Client: The target is a helix-turn-helix transcriptional regulator from Streptomyces.

Target sequence: MRRPHRPVPHIRPARLRDLRRSHSLTRDALAELLGCSRSTISTWETRPCLPRPRHLDRLTEIFRVPAAELVEPQGDPQTLKHARKLAGLRQEDIATVLQVKPSTYADFENGRQRVPPRWLPLLAEALQRSETELLSYRPYSRQA

Starting minibinder sequence: QEYPSAEDERKVRLGFLKTLAELGYGNPEKGREAFKENGIKSEEELKRFFRRQERKILRKEFGGSASPAQRRLVRRFFRRKLPEFRRFLRRLSR

Backbone model:
């Protein structure tokens, strides 16, 4: 019997980039602070890999954020429901933000309807994900 | 300095999202209306509006005793979106 792969911790590439930019750091400057190459920073900002513990510690110190803000400890979510739970939100919280009925939002999570494009920007912000990530989630792909 | 808790981040994020919704984020027609209704015609007025919203969130979620970390958290949400709204504002001014 084939076991599913366990989720593995990895850096949040977009979050790292946002933090670096918000601190007015170039990739070169951040690499110098960490004692690594610029290409290492570029890799972290484009691929879900796991920096060594010493680099994660330094990143938390530089940006003054906990490691949980930099790392996805349980791997990428694959559904809107999982992403919402990771973001710590109830369905009614998102429904209020989107100004829709809770049942309408529940239909998005249950796969009865696709999320209209006009709502993706706000939903991505709520879930702390990119719009591209949201579009890759099940049941979106199952509806195709 | 202490880190904001996950609960603090969640509370601030929800308040910030309500501001984005009020400004019609993701919908240019609603955004145009919201900027007009709130008197946002310049970058200075946009920044002033953001500062008001930041203060509302701080008062609602932390009373008058927000820590430096909590204040930085709120500012970070709005600062991250300022360039995007600045570009939108420039398009409206044409």
């Amino acid at each position: 019997m084939r076991r599913p792969h366990r989720p593995v911790p990895h850096i949040r590439p977009a979050r790292l980039r946002d933090l670096r930019r918000s601190h007015s750091l170039t990739r070169d400057a951040l690499a110098e602070l960490l004692g690594c190459s610029r290409s290492t920073i570029s890799t972290w900002e484009t691929r879900p890999c796991l920096p060594r513990p010493r680099h994660l510690d330094r990143l938390t110190e530089i940006f003054r954020v906990p490691a949980a803000e930099l790392v996805e400890p349980q791997g990428d979510p694959q559904t809107l429901k999982h992403a919402r739970k990771l973001a710590g939100l109830r369905q009614e919280d998102i429904a209020t933000v989107l100004q829709v009925k809770p049942s309408t939002y529940a239909d998005f999570e249950n796969g009865r309807q696709r999320v209209p494009p006009r709502w993706l920007p706000l939903l991505a912000e709520a879930l702390q994900r990119s719009e591209t990530e949201l579009l890759s989630y099940r049941p979106y792909s199952r509806q195709a | 300095q202490e880190y904001p808790s996950a609960e603090d981040e969640r509370k601030v994020r929800l308040g910030f999202l309500k501001t984005l919704a009020e400004l019609g984020y993701g919908n240019p027609e609603k955004g145009r209306e919201a900027f007009k209704e709130n008197g946002i015609k310049s970058e200075e007025e946009l920044k002033r509006f953001f500062r008001r919203q930041e203060r509302k969130i701080l008062r609602k979620e932390f009373g008058g005793s927000a820590s430096p970390a909590q204040r930085r958290l709120v500012r970070r949400f709005f600062r991250r979106k300022l360039p995007e709204f600045r570009r939108f504002l420039r398009r409206l001014s044409r």

Consultant: Every structure and binding outcome discussed here is a computational prediction, not a measurement.

Client: The first candidate carries Glu9Asp and Lys81Leu. The binder's Glu9 hydrogen-bonds to target Gln128, and its Lys81 forms a salt bridge with target Glu125. What is the predicted effect on complex formation?

Consultant: It is predicted to be about the same. Asp9 loses the hydrogen bond and sits near the like-charged target Glu69, while Leu81 only grazes Glu125. Neither original interaction seems essential. The starting design remains the parent, the design each candidate is built on and compared with.

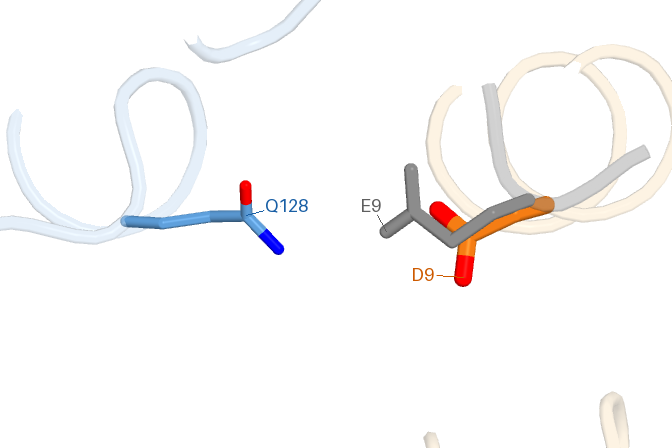
Glu9Asp is shown with target Gln128, with the old side chain in gray, the new one in orange and the target in blue. Here and below, any dashes link polar atoms that lie close in one sampled model; some don't hold up in repeat predictions, and the text doesn't count them.

Client: Leu14, in the binder's first helix, rests against target Leu89 and Asp93. Does the Leu14Asn variant hold on more tightly?

Consultant: Seemingly not; its predicted grip loosens greatly. Asn14 hydrogen-bonds to Asp93 but no longer touches Leu89, and binder Glu9 and Arg13 lose their contacts with target Gln128. A short polar side chain probably offers too little hydrocarbon surface here, even with a new hydrogen bond.

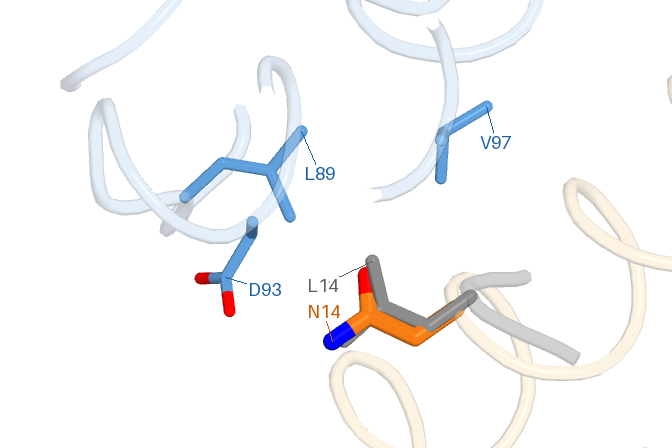
Leu14Asn is shown with target Leu89, Asp93 and Val97.

Client: Next door, binder Arg13 hydrogen-bonds to the backbone of target Ala87 and Ala126 and leans on Gln128. Does Arg13Tyr improve binding?

Consultant: No, it makes predicted binding worse. The binder shifts, and Tyr13 lies against target Leu89 and Ala126, hydrogen-bonding to the backbone of Glu125 and Ala126. The lost bond to Ala87 may matter: that residue ends a helix, where exposed carbonyl oxygens tend to welcome a positive charge.

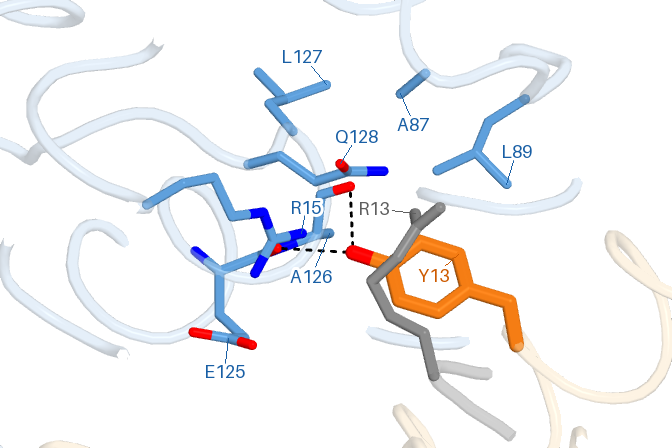
Arg13Tyr is shown among target residues including Ala87, Leu89, Glu125, Ala126 and Gln128.

Client: Lys41, in a binder loop, has no stable contact with the target. In short, what is the expected effect of Lys41Arg?

Consultant: Essentially none is expected. Arg41 makes no lasting contact either. Binder Tyr3 comes away from target Val65 and Pro66, which suggests that those contacts contribute little. The parent is still the starting design.

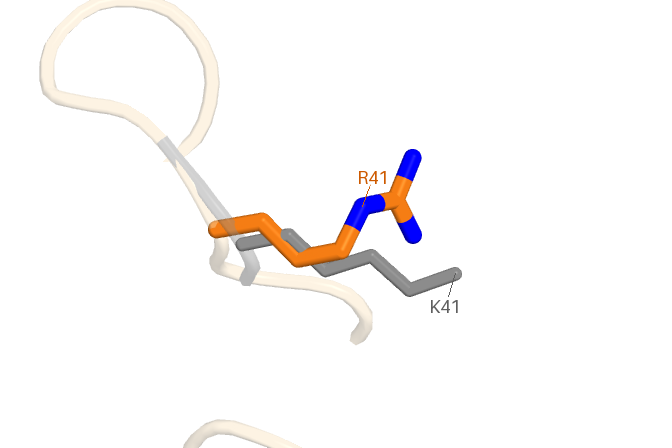
Lys41Arg is shown with no target residue close enough to draw.

Client: Back at binder Arg13, with its bonds to the backbone of target Ala87 and Ala126, would Arg13Lys help or hurt?

Consultant: It is predicted to help, and this candidate becomes the parent. Lys13 keeps the Ala87 bond and rests on target Leu89. As the binder shifts, its Arg10 gains a salt bridge with target Asp93, while its Leu14 leaves Leu89 and its Glu9 leaves target Gln128. That salt bridge also appears with Tyr13, so a likelier explanation is that lysine keeps a positive charge at Ala87 with a smaller tip that fits better.

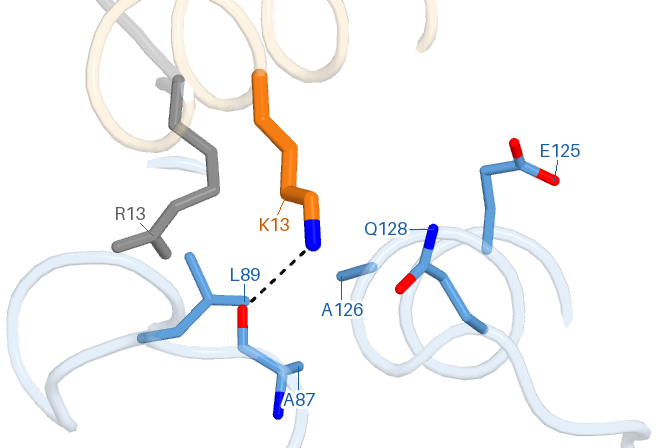
Arg13Lys is shown with target Ala87, Leu89, Glu125, Ala126 and Gln128.

Client: Tyr25, in a binder loop, lies against target Pro121 and Leu122. Predict how Tyr25Gln affects complex formation.

Consultant: Complex formation is predicted to be disfavoured. Gln25 touches the same residues, but a flexible polar amide probably covers this nonpolar patch less well than a broad aromatic ring.

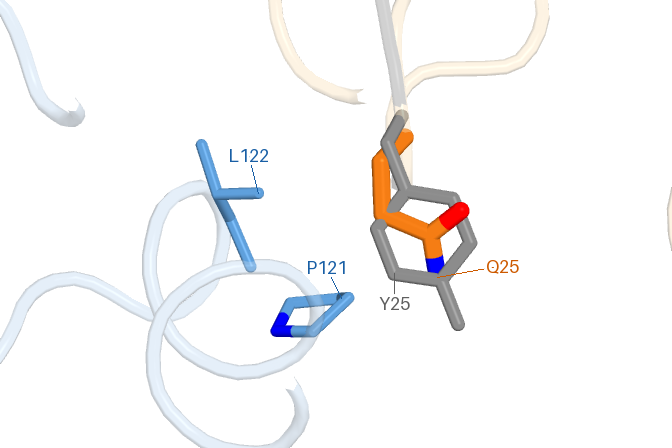
Tyr25Gln is shown with target Pro121 and Leu122, the old binder overlaid on the new pose.

Client: Binder Ser5 is a loop residue with no lasting target contact. Does Ser5Gln give a tighter hold?

Consultant: Seemingly not; the modelled hold weakens. Gln5 does not engage the target either, so the contacts do not explain this result.

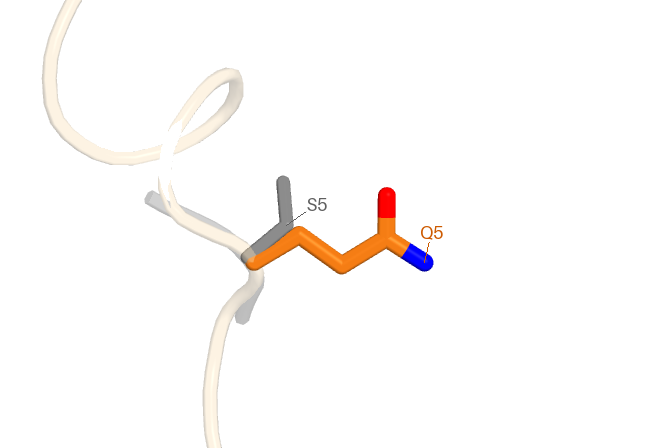
Ser5Gln is shown in an overlay, with no target residue near enough to draw.

Client: Leu20, in the binder's first helix, touches target Leu122 and Glu125. Does Leu20Ile improve binding?

Consultant: No, it is predicted to be roughly neutral. Ile20 keeps both partners, and a shift brings binder Ala21 against Leu122. The site appears to accept either branched hydrophobic shape. The parent keeps Leu20.

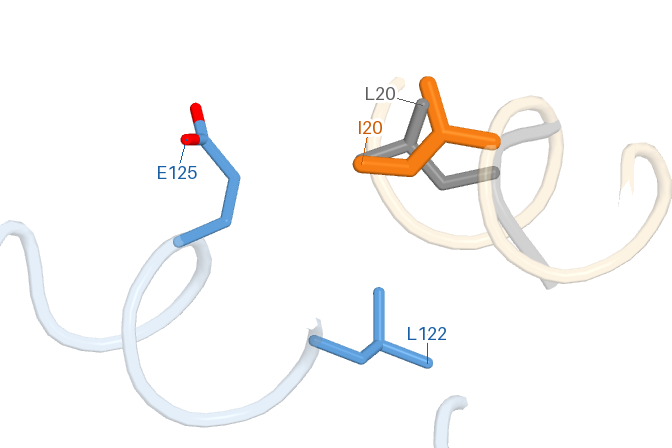
Leu20Ile is shown in an overlay with target Leu122 and Glu125.

Client: Binder Phe16, in the first helix, just brushes target Glu125, and binder Arg72, in the fourth, now has no stable contact. Briefly, what should I expect from Phe16Ile with Arg72Gln?

Consultant: They are expected to diminish binding. Neither new residue settles against the target. So small a change in contacts does not explain the loss, and neither mutation can be singled out.

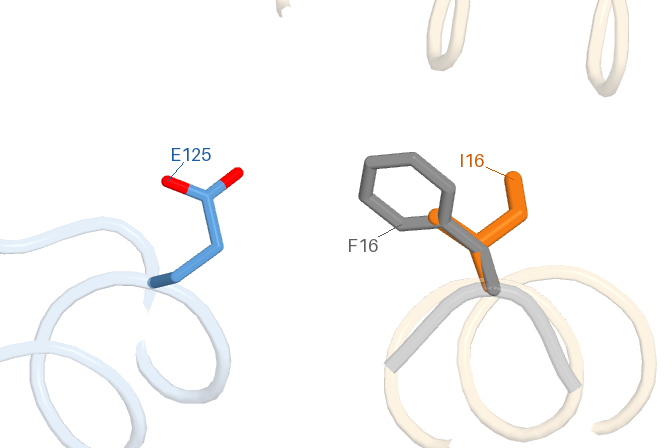
Phe16Ile is shown with target Glu125.

Client: Binder Glu9 now only grazes target Pro66, while binder Tyr25 covers target Pro121 and Leu122. Would Glu9Arg with Tyr25Val help or hurt?

Consultant: Hurt, according to the prediction. Arg9 hydrogen-bonds to target Thr60, and binder Lys13 and Leu14 pick up contacts with target Ala126 and Leu89, respectively. Val25, however, reaches only Pro121. Poorer coverage of that patch would fit the Tyr25Gln result, though the two mutations are not separated here.

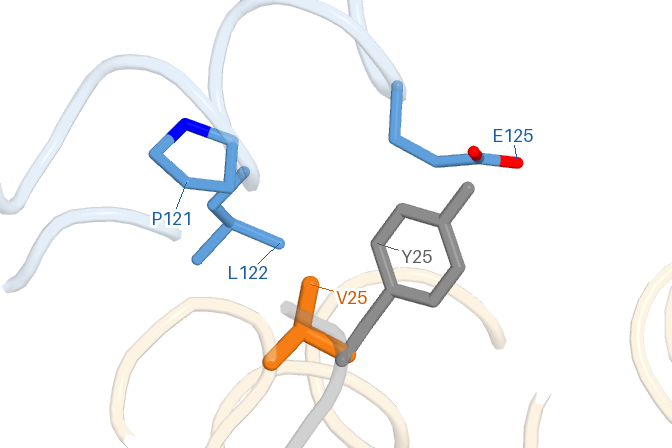
Tyr25Val is shown with target Pro121, Leu122 and Glu125.

Client: Another candidate pairs Glu9Arg with Lys13Ala, replacing the glutamate that skims target Pro66 and the lysine that engages target Ala87 and Leu89. What is predicted for complex formation?

Consultant: It is predicted to be strongly disfavoured. The binder shifts, and neither Arg9 nor Ala13 keeps a stable contact. Alanine's side chain is short and cannot donate a hydrogen bond, which plausibly removes an anchor, although Glu9Arg may share the blame. The parent still carries only Arg13Lys.

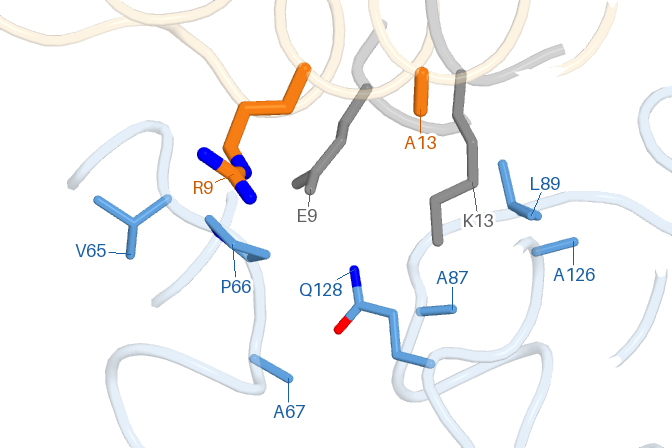
Lys13Ala and Glu9Arg are shown among target residues including Pro66, Ala87, Leu89 and Ala126.

Client: In the binder's first helix, Leu14 now rests only on target Asp93, and Lys18 hardly reaches target Thr96. Does the variant with Leu14Lys and Lys18Met hold on more tightly?

Consultant: Seemingly yes; its predicted grip tightens, and it becomes the parent. Lys14 lies along Asp93 and Thr96 and forms a salt bridge with Asp93, while Met18 covers target Thr96 and Val97. The binder shifts, settling its Arg10 against target Leu89, Arg90 and Asp93. Unlike asparagine, lysine offers a long hydrocarbon stem and a complementary charge, and methionine suits the nonpolar Val97. Either mutation, or both, could account for the gain.

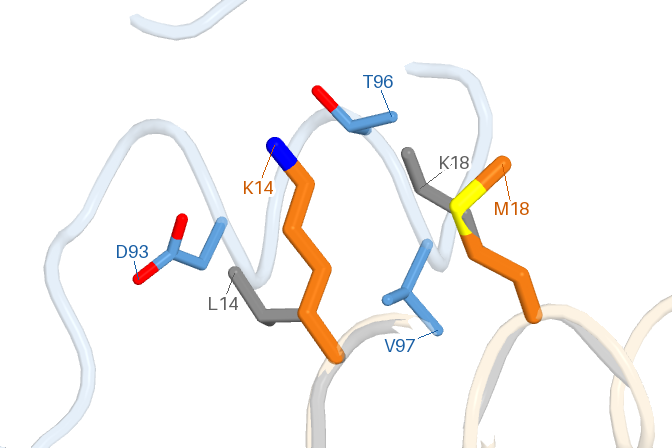
Leu14Lys and Lys18Met are shown in an overlay with target Asp93, Thr96 and Val97.

Client: Arg91, in the binder's fourth helix, has no persistent target contact. Does Arg91Glu improve binding?

Consultant: No, the computed effect is roughly neutral. Glu91 also stays off the target, so the reversed charge is probably too remote to matter.

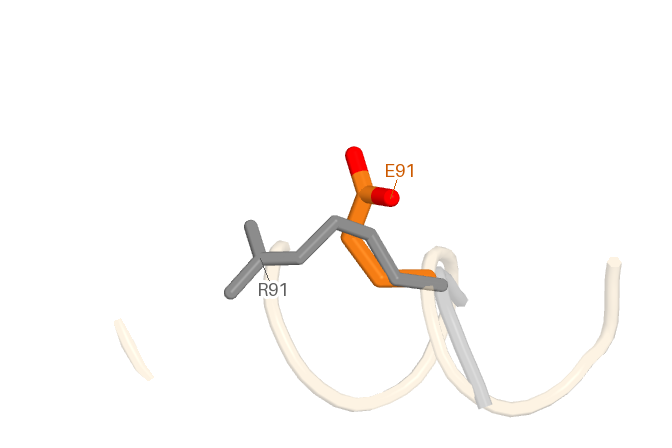
Arg91Glu is shown with no target residue within drawing range.

Client: Leu17, in the binder's first helix, nestles among target Val97, Glu125 and Ala126. I need a short answer: what is the expected effect of Leu17Met?

Consultant: It is expected to diminish binding. Met17 keeps those partners and adds target Leu122, but the binder shifts and its Arg80 comes near the like-charged target Arg15. Compact, branched leucine may fit better than longer, more flexible methionine. Touching more residues need not mean a better fit.

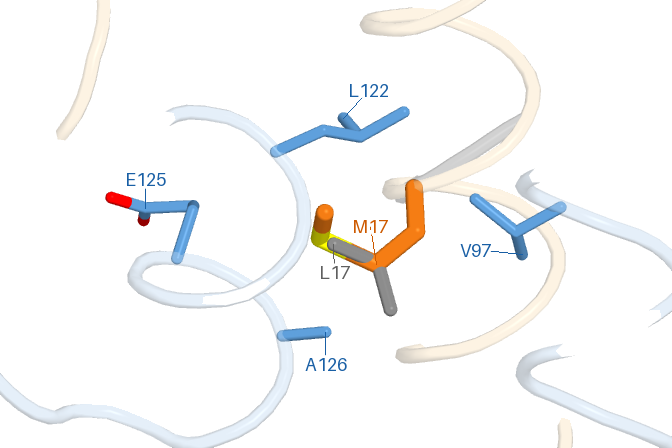
Leu17Met is shown in an overlay with target Val97, Leu122, Glu125 and Ala126.

Client: Gln1, at the binder's N-terminus, makes no lasting contact. Would Gln1Ser help or hurt the interaction?

Consultant: Neither, really, in the prediction. The binder's placement changes, but Ser1 also finds no stable partner, which is consistent with a chain end that contributes little.

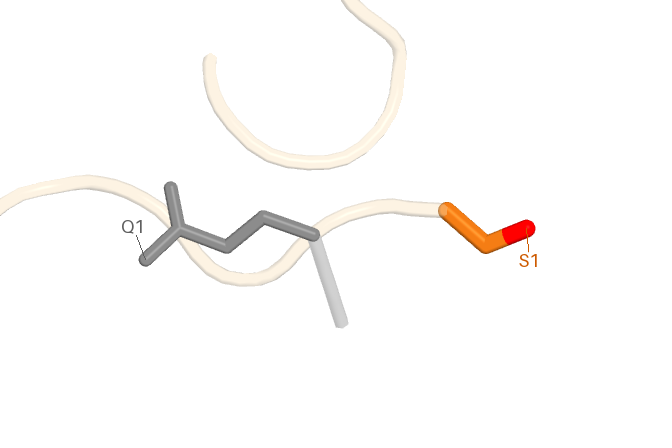
Gln1Ser is shown in an overlay, with no target residue close enough to appear.

Client: In this parent, neither the loop residue Tyr3 nor Leu73 in the fourth helix stays in touch with the target. Predict the outcome of Tyr3Glu with Leu73Phe.

Consultant: They are predicted to leave complex formation about the same. Neither Glu3 nor Phe73 engages the target, which probably explains why sizeable changes in chemistry count for so little.

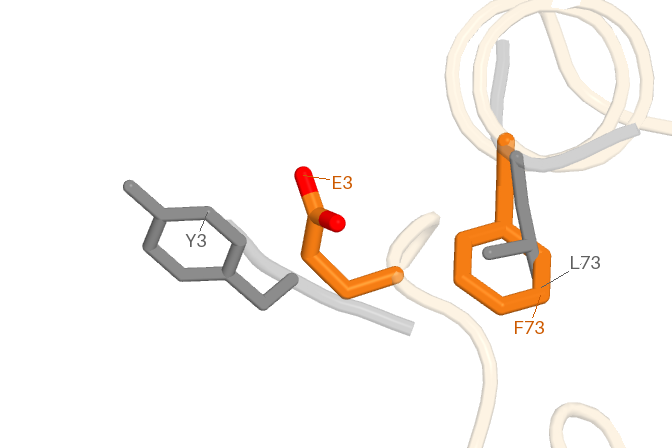
Tyr3Glu and Leu73Phe are shown in an overlay, with no target residue in range.

Client: Binder Tyr25 rests on target Pro121 and Leu122, and its loop neighbour Gly26 only brushes Pro121. Does the variant with Tyr25Leu and Gly26Phe grip more tightly?

Consultant: Seemingly not; its modelled grip loosens. The binder shifts, and Phe26 lies against target Pro121, Leu122 and Glu125, while Leu25 has no lasting contact. A ring one position along apparently cannot stand in for Tyr25, though either mutation could contribute to the loss.

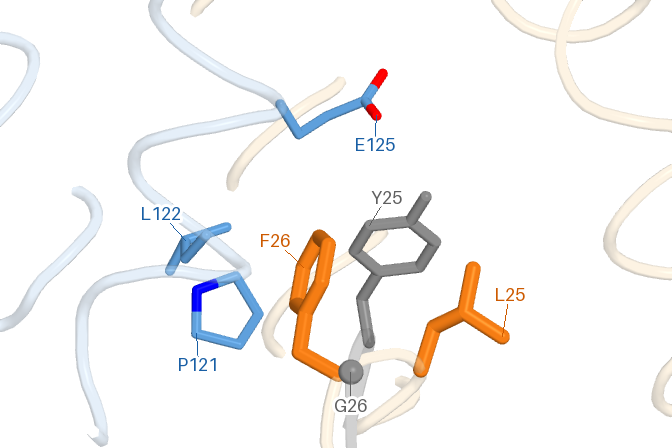
Tyr25Leu and Gly26Phe are shown in an overlay with target Pro121, Leu122 and Glu125.

Client: With binder Tyr3 still lacking a stable partner, does Tyr3His improve binding?

Consultant: No, it is predicted to be roughly neutral. The binder shifts, but His3 makes no lasting contact, again suggesting that this position matters little.

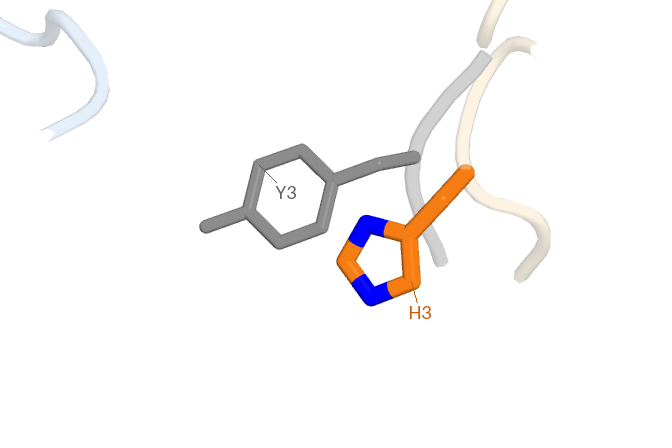
Tyr3His is shown in an overlay, with no target residue near enough to include.

Client: Which design comes out best overall?

Consultant: The parent carrying Arg13Lys, Leu14Lys and Lys18Met. It is predicted to bind better than the starting design, and its interface is modelled with confidence.

Final sequence: QEYPSAEDERKVKKGFLMTLAELGYGNPEKGREAFKENGIKSEEELKRFFRRQERKILRKEFGGSASPAQRRLVRRFFRRKLPEFRRFLRRLSR

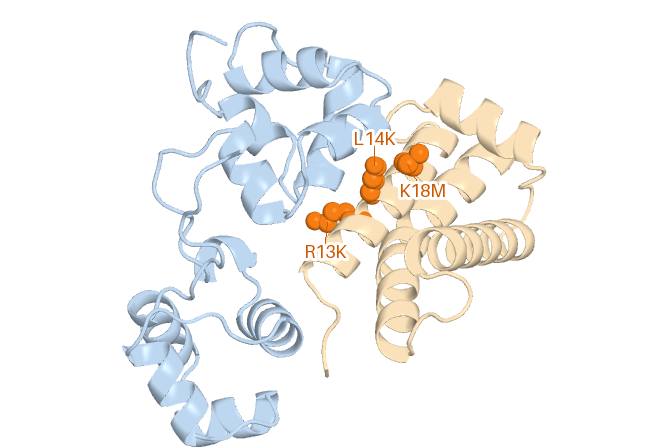
The whole final complex is shown with the target in pale blue, the binder in pale orange and the side chains that differ from the start as orange spheres.

Client: What does this target want from a binder?

Consultant: The predictions favour an interface carried mainly by the binder's first helix, beginning with long, positively charged side chains. Lys13 hydrogen-bonds to the target's Ala87 backbone and to Gln128, and rests on Leu89. Binder Arg10 and Lys14 both pair with target Asp93.

Further along, they favour hydrophobic side chains: leucine at 17 against target Val97 and Ala126, methionine at 18 over Thr96 and Val97, and leucine or isoleucine at 20 against Leu122. Lys14 and Met18 are supported only as a pair. In the following loop, Tyr25 covers target Pro121 and Leu122. Binder Arg80 and Lys81 add salt bridges to target Glu125, though Lys81 appears replaceable.

The predictions argue against asparagine at 14, tyrosine and probably alanine at 13, methionine at 17, and giving up the ring at 25.